Target, a putative endonuclease from Tequintavirus: MGKYKEMDYDLFNHYFYYDETSKTSLRWKVNKGRVRKDTVAGTYYSQGYYIVRLNKECYLVHRVVWLLLHGEIDSNLMIDHIDRNKLNNKGDNLRQVTQAENNKNRPSQYKKKVN

Starting nanobody (residues numbered sequentially along each chain): EVQLLESGGGLVQAGDSLRLSCAASGRTFSTYNMGWFRQAPGKEREFVAAINLIGSGTYYADSVKGRFTISRDNAKNTVYLQMNSLKPEDTAIYYCAASDGNYRRIARGELGDTYWGQGTQVTVSS

All structures and binding outcomes here come from computational prediction, and none has been measured.

## Mutant 1: N52I+I54V

In the binder's CDR2, Asn52 hydrogen-bonds to the backbone of target Leu69, and Ile54 rests against target Tyr18 and Gly91. With N52I+I54V, the predicted grip is far looser than the starting design's.

No reliable bound arrangement emerges. Isoleucine cannot make the side-chain hydrogen bond and valine has less reach, so either mutation could be responsible. The starting design remains the baseline.

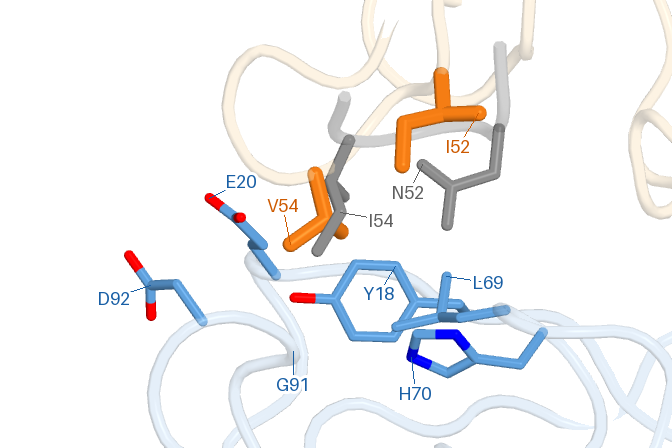
N52I+I54V near target Tyr18, Leu69 and Gly91, with old side chains in gray, new ones in orange and target residues in blue. Only one of the repeated predictions is pictured each time, with dashes for its possible hydrogen bonds; the description keeps to bonds found in a majority of the models.

## Mutant 2: D100N

D100N neutralizes a CDR3 aspartate that only grazes target Tyr9 and Asn13. Relative to the baseline, the mutant is predicted to bind about the same.

Asn100 grazes the same residues, suggesting that the negative charge matters little here. The baseline stays.

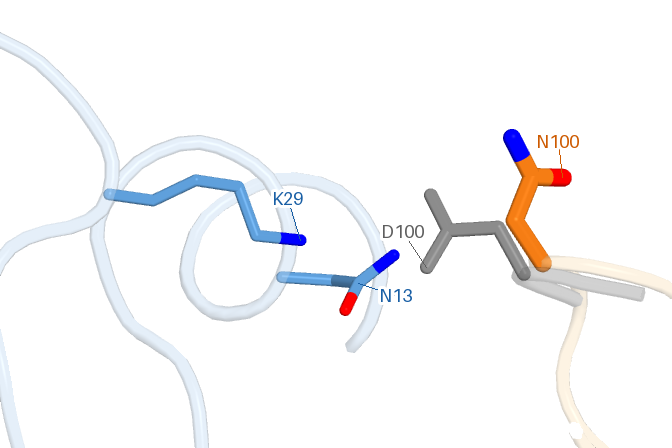
D100N with target Asn13 and Lys29.

## Mutant 3: R105K

Arg105 in CDR3 lies against target Tyr9 and forms a salt bridge with target Asp10. With R105K, the computed affinity is higher than the baseline's.

Lys105 only brushes Asp10, but new hydrogen bonds appear from the binder's Gly101 backbone to target Tyr9, and from binder Asn102 to the target's Gly71 backbone. Lysine may let the loop settle differently while keeping a positive charge near Asp10. This becomes the baseline.

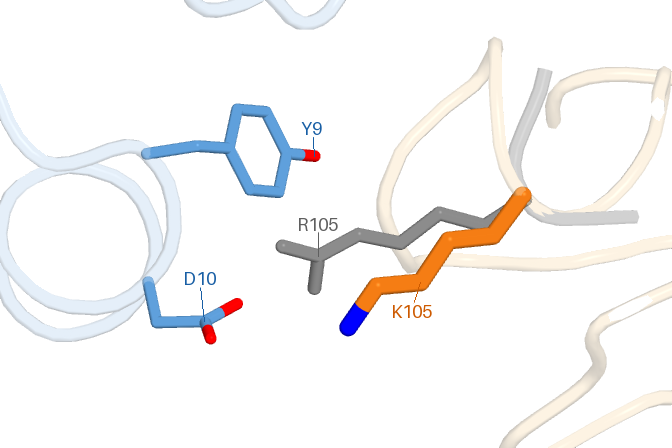
R105K with target Tyr9 and Asp10.

## Mutant 4: N52H

N52H puts an imidazole ring in place of the binder amide that bonds to the target's Leu69 backbone. We'd predict this to make a much poorer binder than the baseline.

The modelled complex is no longer convincing. Histidine can donate a hydrogen bond, but its ring is probably too bulky or wrongly angled for this spot. It is not kept.

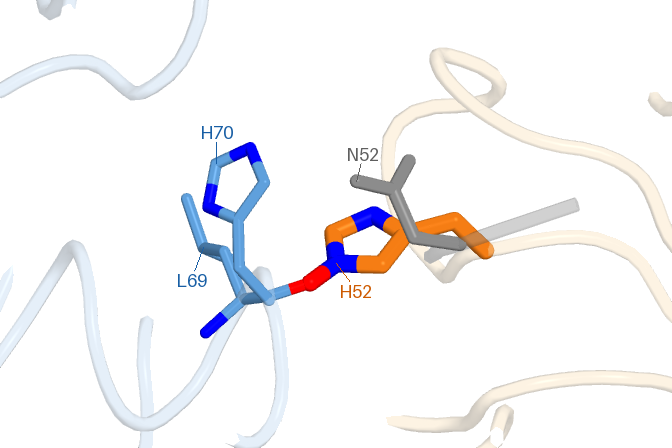
N52H with target Leu69 and His70.

## Mutant 5: I54N+N102L

In the baseline, binder Ile54 contacts target Tyr18, Leu69 and Gly91. Binder Asn102 sits against target Tyr9 and Gly71, bonding to Tyr9 through its own backbone and also to the Gly71 backbone. After I54N+N102L, the binder is expected to hold on far more loosely.

It has no dependable placement on the target. One mutation makes a hydrophobic contact polar and the other removes an amide, and their effects can't be separated. Both are dropped.

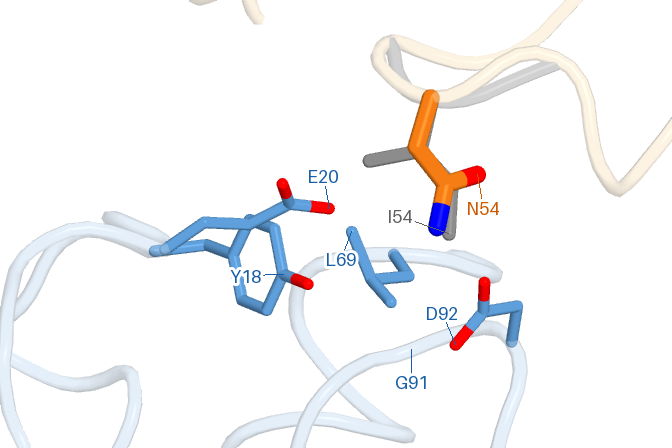
I54N, with the mutant laid onto the earlier design's pose, near target Tyr18, Leu69 and Gly91.

## Mutant 6: G101N+K105R

The binder's Gly101 bonds through its backbone to target Tyr9, while its Lys105 just reaches target Asp10. For G101N+K105R, we'd expect binding to be much stronger than the baseline's.

Arg105 recovers its Tyr9 contact and Asp10 salt bridge, and Asn101 only skims Tyr9. Binder Tyr103 gains a hydrogen bond to target His70, while binder Asn102 loses its bond to the Gly71 backbone.

Since K105R restores the original residue, this is simply the starting design plus G101N, which credits Asn101 with the gain over the start. Its slight contact doesn't explain that gain, but replacing a flexible glycine may steady CDR3. This is the new baseline.

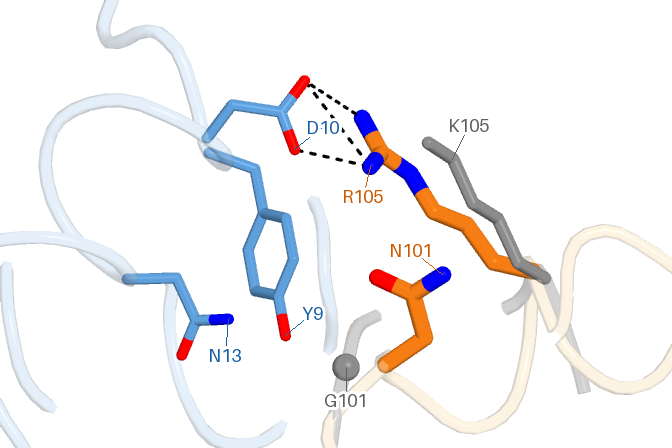
G101N+K105R with target Tyr9, Asp10 and Asn13.

## Mutant 7: L53A

L53A trims a CDR2 leucine that nestles against target Tyr18 and Leu69. The mutant's predicted grip is much looser than before.

No trustworthy docking is found. A methyl group presumably cannot cover the hydrophobic surface that leucine does, so Leu53 stays.

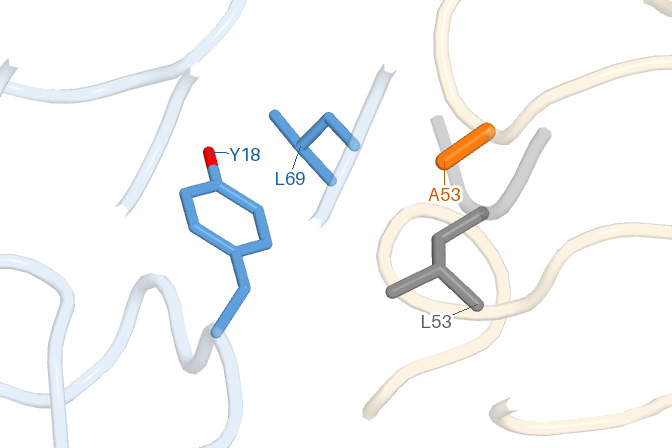
L53A with target Tyr18 and Leu69.

## Mutant 8: R105N

R105N puts a short, neutral side chain where the binder's arginine lies on target Tyr9 and pairs with target Asp10. Relative to the baseline, it is predicted to bind far worse.

Asn105 makes only glancing contact with Tyr9, and binder Tyr103 loses its hydrogen bond to target His70. New bonds from binder Asn102 to the target's Leu68 and Leu69 backbones don't compensate. Given that lysine works in the Gly101 background, the position probably wants length and positive charge. Arg105 is retained.

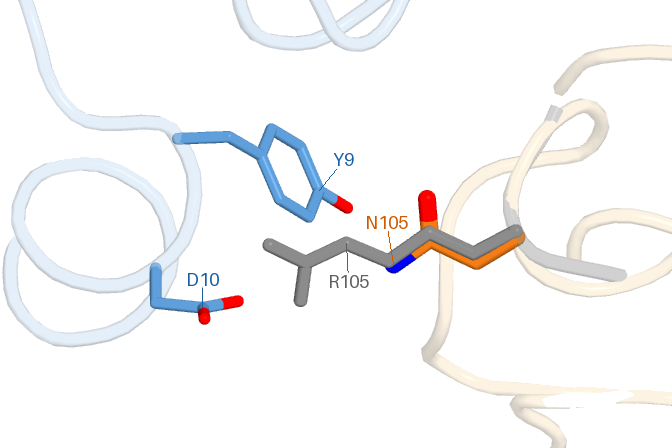
R105N with target Tyr9 and Asp10.

## Mutant 9: N102A

Binder Asn102 touches target Tyr9 and Gly71, and its backbone bonds to Tyr9. With N102A, the modelled affinity is lower than the baseline's.

Ala102 keeps both Tyr9 interactions but loses Gly71. Binder Arg105 trades its salt bridge with target Asp10 for a bond to the Gly71 backbone, and binder Arg108 pairs with target Glu72. The asparagine side chain seems to help position the loop, and it stays.

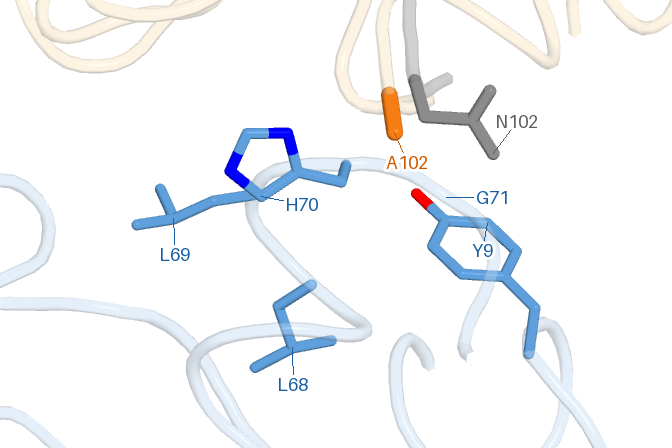
N102A with target Tyr9, His70 and Gly71.

## Mutant 10: N52D

N52D keeps the shape of binder Asn52, which bonds to the target's Leu69 backbone, but makes it acidic. The prediction is a far poorer binder than the baseline.

Asp52 hardly meets Leu69, and binder Tyr103 loses both its packing and its hydrogen bond with target His70. Asparagine likely donates to a backbone carbonyl, which a charged aspartate cannot do. The baseline is unchanged.

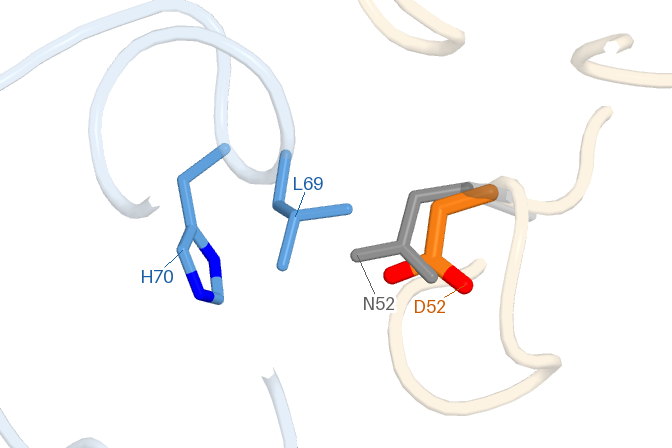
N52D with target Leu69 and His70.

## Mutant 11: N52R+Y103F

Binder Asn52 bonds to the target's Leu69 backbone, and binder Tyr103 both leans on and hydrogen-bonds to target His70. After N52R+Y103F, the binder is expected to attach much more loosely.

It shifts on the target, leaving Arg52 near the like charge of target Lys29 and Phe103 without a stable contact. Binder Leu53 comes off target Tyr18 and Leu69, and binder Ile54 leaves target Gly91. The other substitutions at 52 make arginine a suspect, but the missing hydroxyl may also matter. Neither mutation is kept.

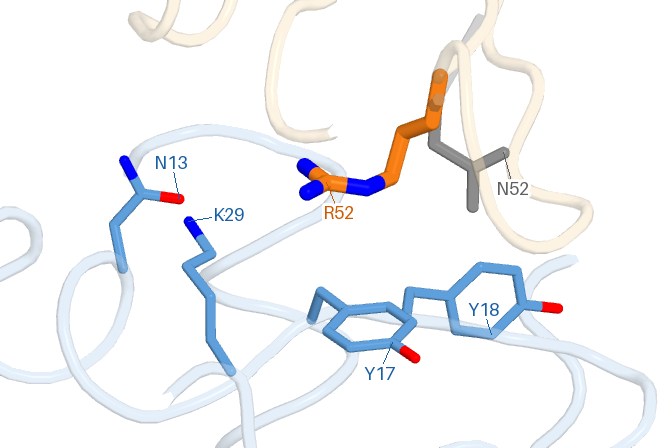
N52R, with the old binder laid onto the new pose, near target Asn13, Tyr17, Tyr18 and Lys29.

## Mutant 12: Y103L

Y103L removes both the ring and the hydroxyl with which binder Tyr103 engages target His70. We'd expect binding to be far weaker than the baseline's.

The prediction yields no credible complex. Hydrophobicity alone appears insufficient beside His70, though the roles of ring and hydroxyl remain unresolved. Tyr103 stays.

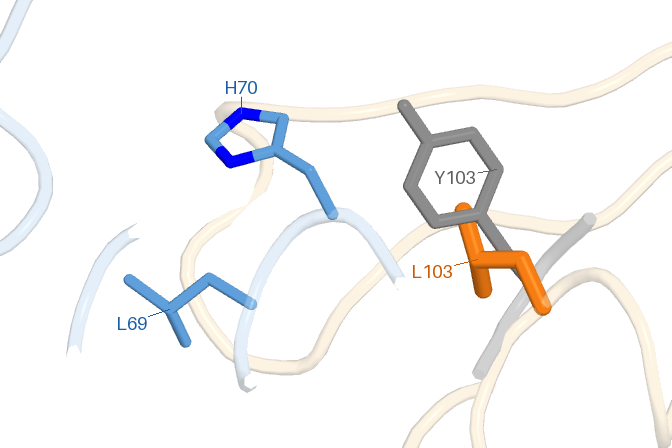
Y103L with target Leu69 and His70.

## Mutant 13: I54F

I54F enlarges the binder side chain that fits against target Tyr18 and Gly91. The computed grip is far looser than the baseline's.

The binder's position becomes uncertain. The site may be too tight for an aromatic ring, so shape probably matters as well as hydrophobicity. Ile54 is retained.

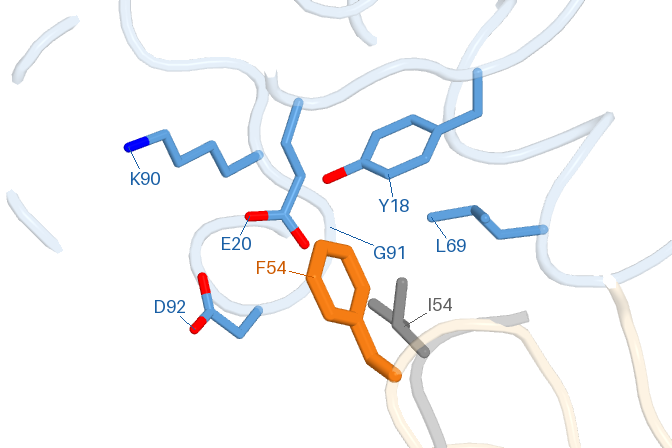
I54F with target Tyr18, Leu69 and Gly91.

## Mutant 14: D100R+N101K

Binder Asp100 lightly touches target Tyr9 and Asn13, and binder Asn101 skims Tyr9. Relative to the baseline, D100R+N101K is predicted to bind worse.

Neither new side chain holds a contact. Binder Asn102 loses its backbone bond to target Tyr9 and gains a bond to the target's Leu68 backbone. The long, positive side chains may disturb the loop, though neither can be singled out. Both are dropped.

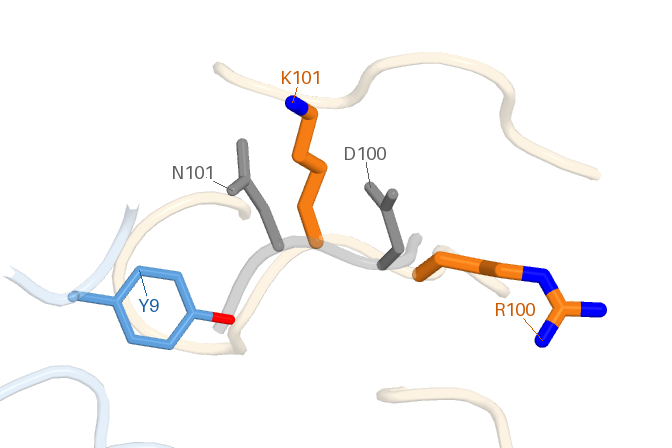
D100R+N101K with target Tyr9.

## Mutant 15: N101L

N101L replaces the binder asparagine at the edge of target Tyr9 with a hydrophobic residue of similar size. Its computed affinity is lower than the baseline's.

Leu101 just brushes target Tyr9 and Asn13. Binder Asn102 picks up bonds to the target's Leu68 and Leu69 backbones, but binder Tyr103 loses its bond to target His70. This suggests that asparagine shapes the loop in a way leucine doesn't. The baseline stays.

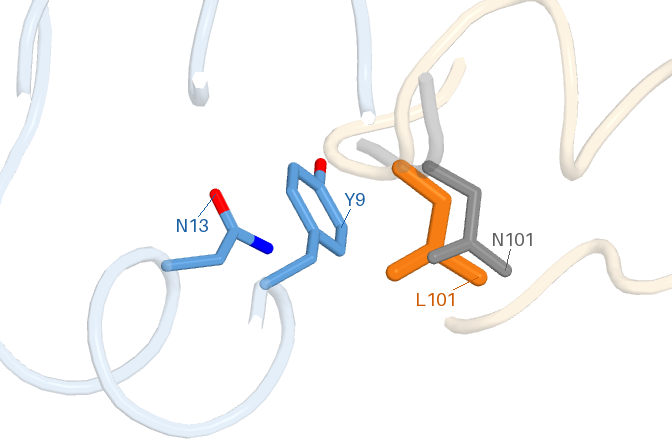
N101L with target Tyr9 and Asn13.

## The best design and what the target favors

The best design is mutant 6, which differs from the start only by G101N. It has a confidently modelled interface and is predicted to bind far better than the starting nanobody.

Final sequence: EVQLLESGGGLVQAGDSLRLSCAASGRTFSTYNMGWFRQAPGKEREFVAAINLIGSGTYYADSVKGRFTISRDNAKNTVYLQMNSLKPEDTAIYYCAASDNNYRRIARGELGDTYWGQGTQVTVSS

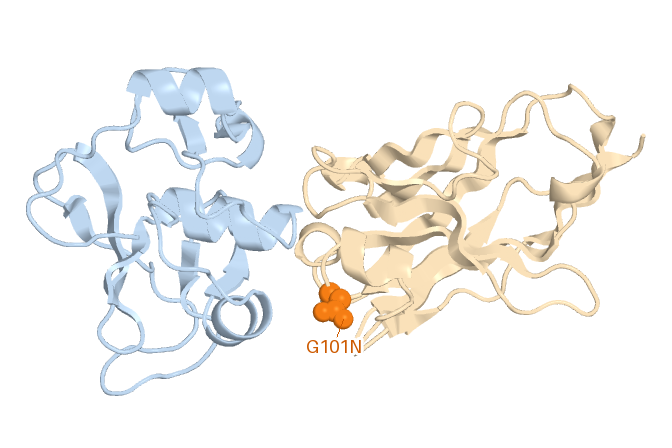
The final complex, with the target in pale blue, the binder in pale orange and the side chain that differs from the start as orange spheres.

In CDR2, the predictions favor a small, neutral hydrogen-bond donor, Asn52, facing the target's Leu69 backbone. Beside it they favor the branched hydrophobic Leu53 and Ile54, covering target Tyr18, Leu69 and Gly91. Avoid charge or extra bulk at 52, truncation at 53 and an aromatic ring at 54.

In CDR3, they favor Asn102 against target Tyr9 and Gly71, Tyr103 on target His70, and a long, positive residue at 105 near target Asp10. Binder Arg104 pairs with target Glu72 and bonds to the His70 backbone, but its importance is untested. Position 100 tolerates neutralization in the starting design, while 101 does best with asparagine despite making little contact. Avoid shortening 102, leucine at 101 or 103, a short neutral residue at 105, and positive charges at 100 and 101 together.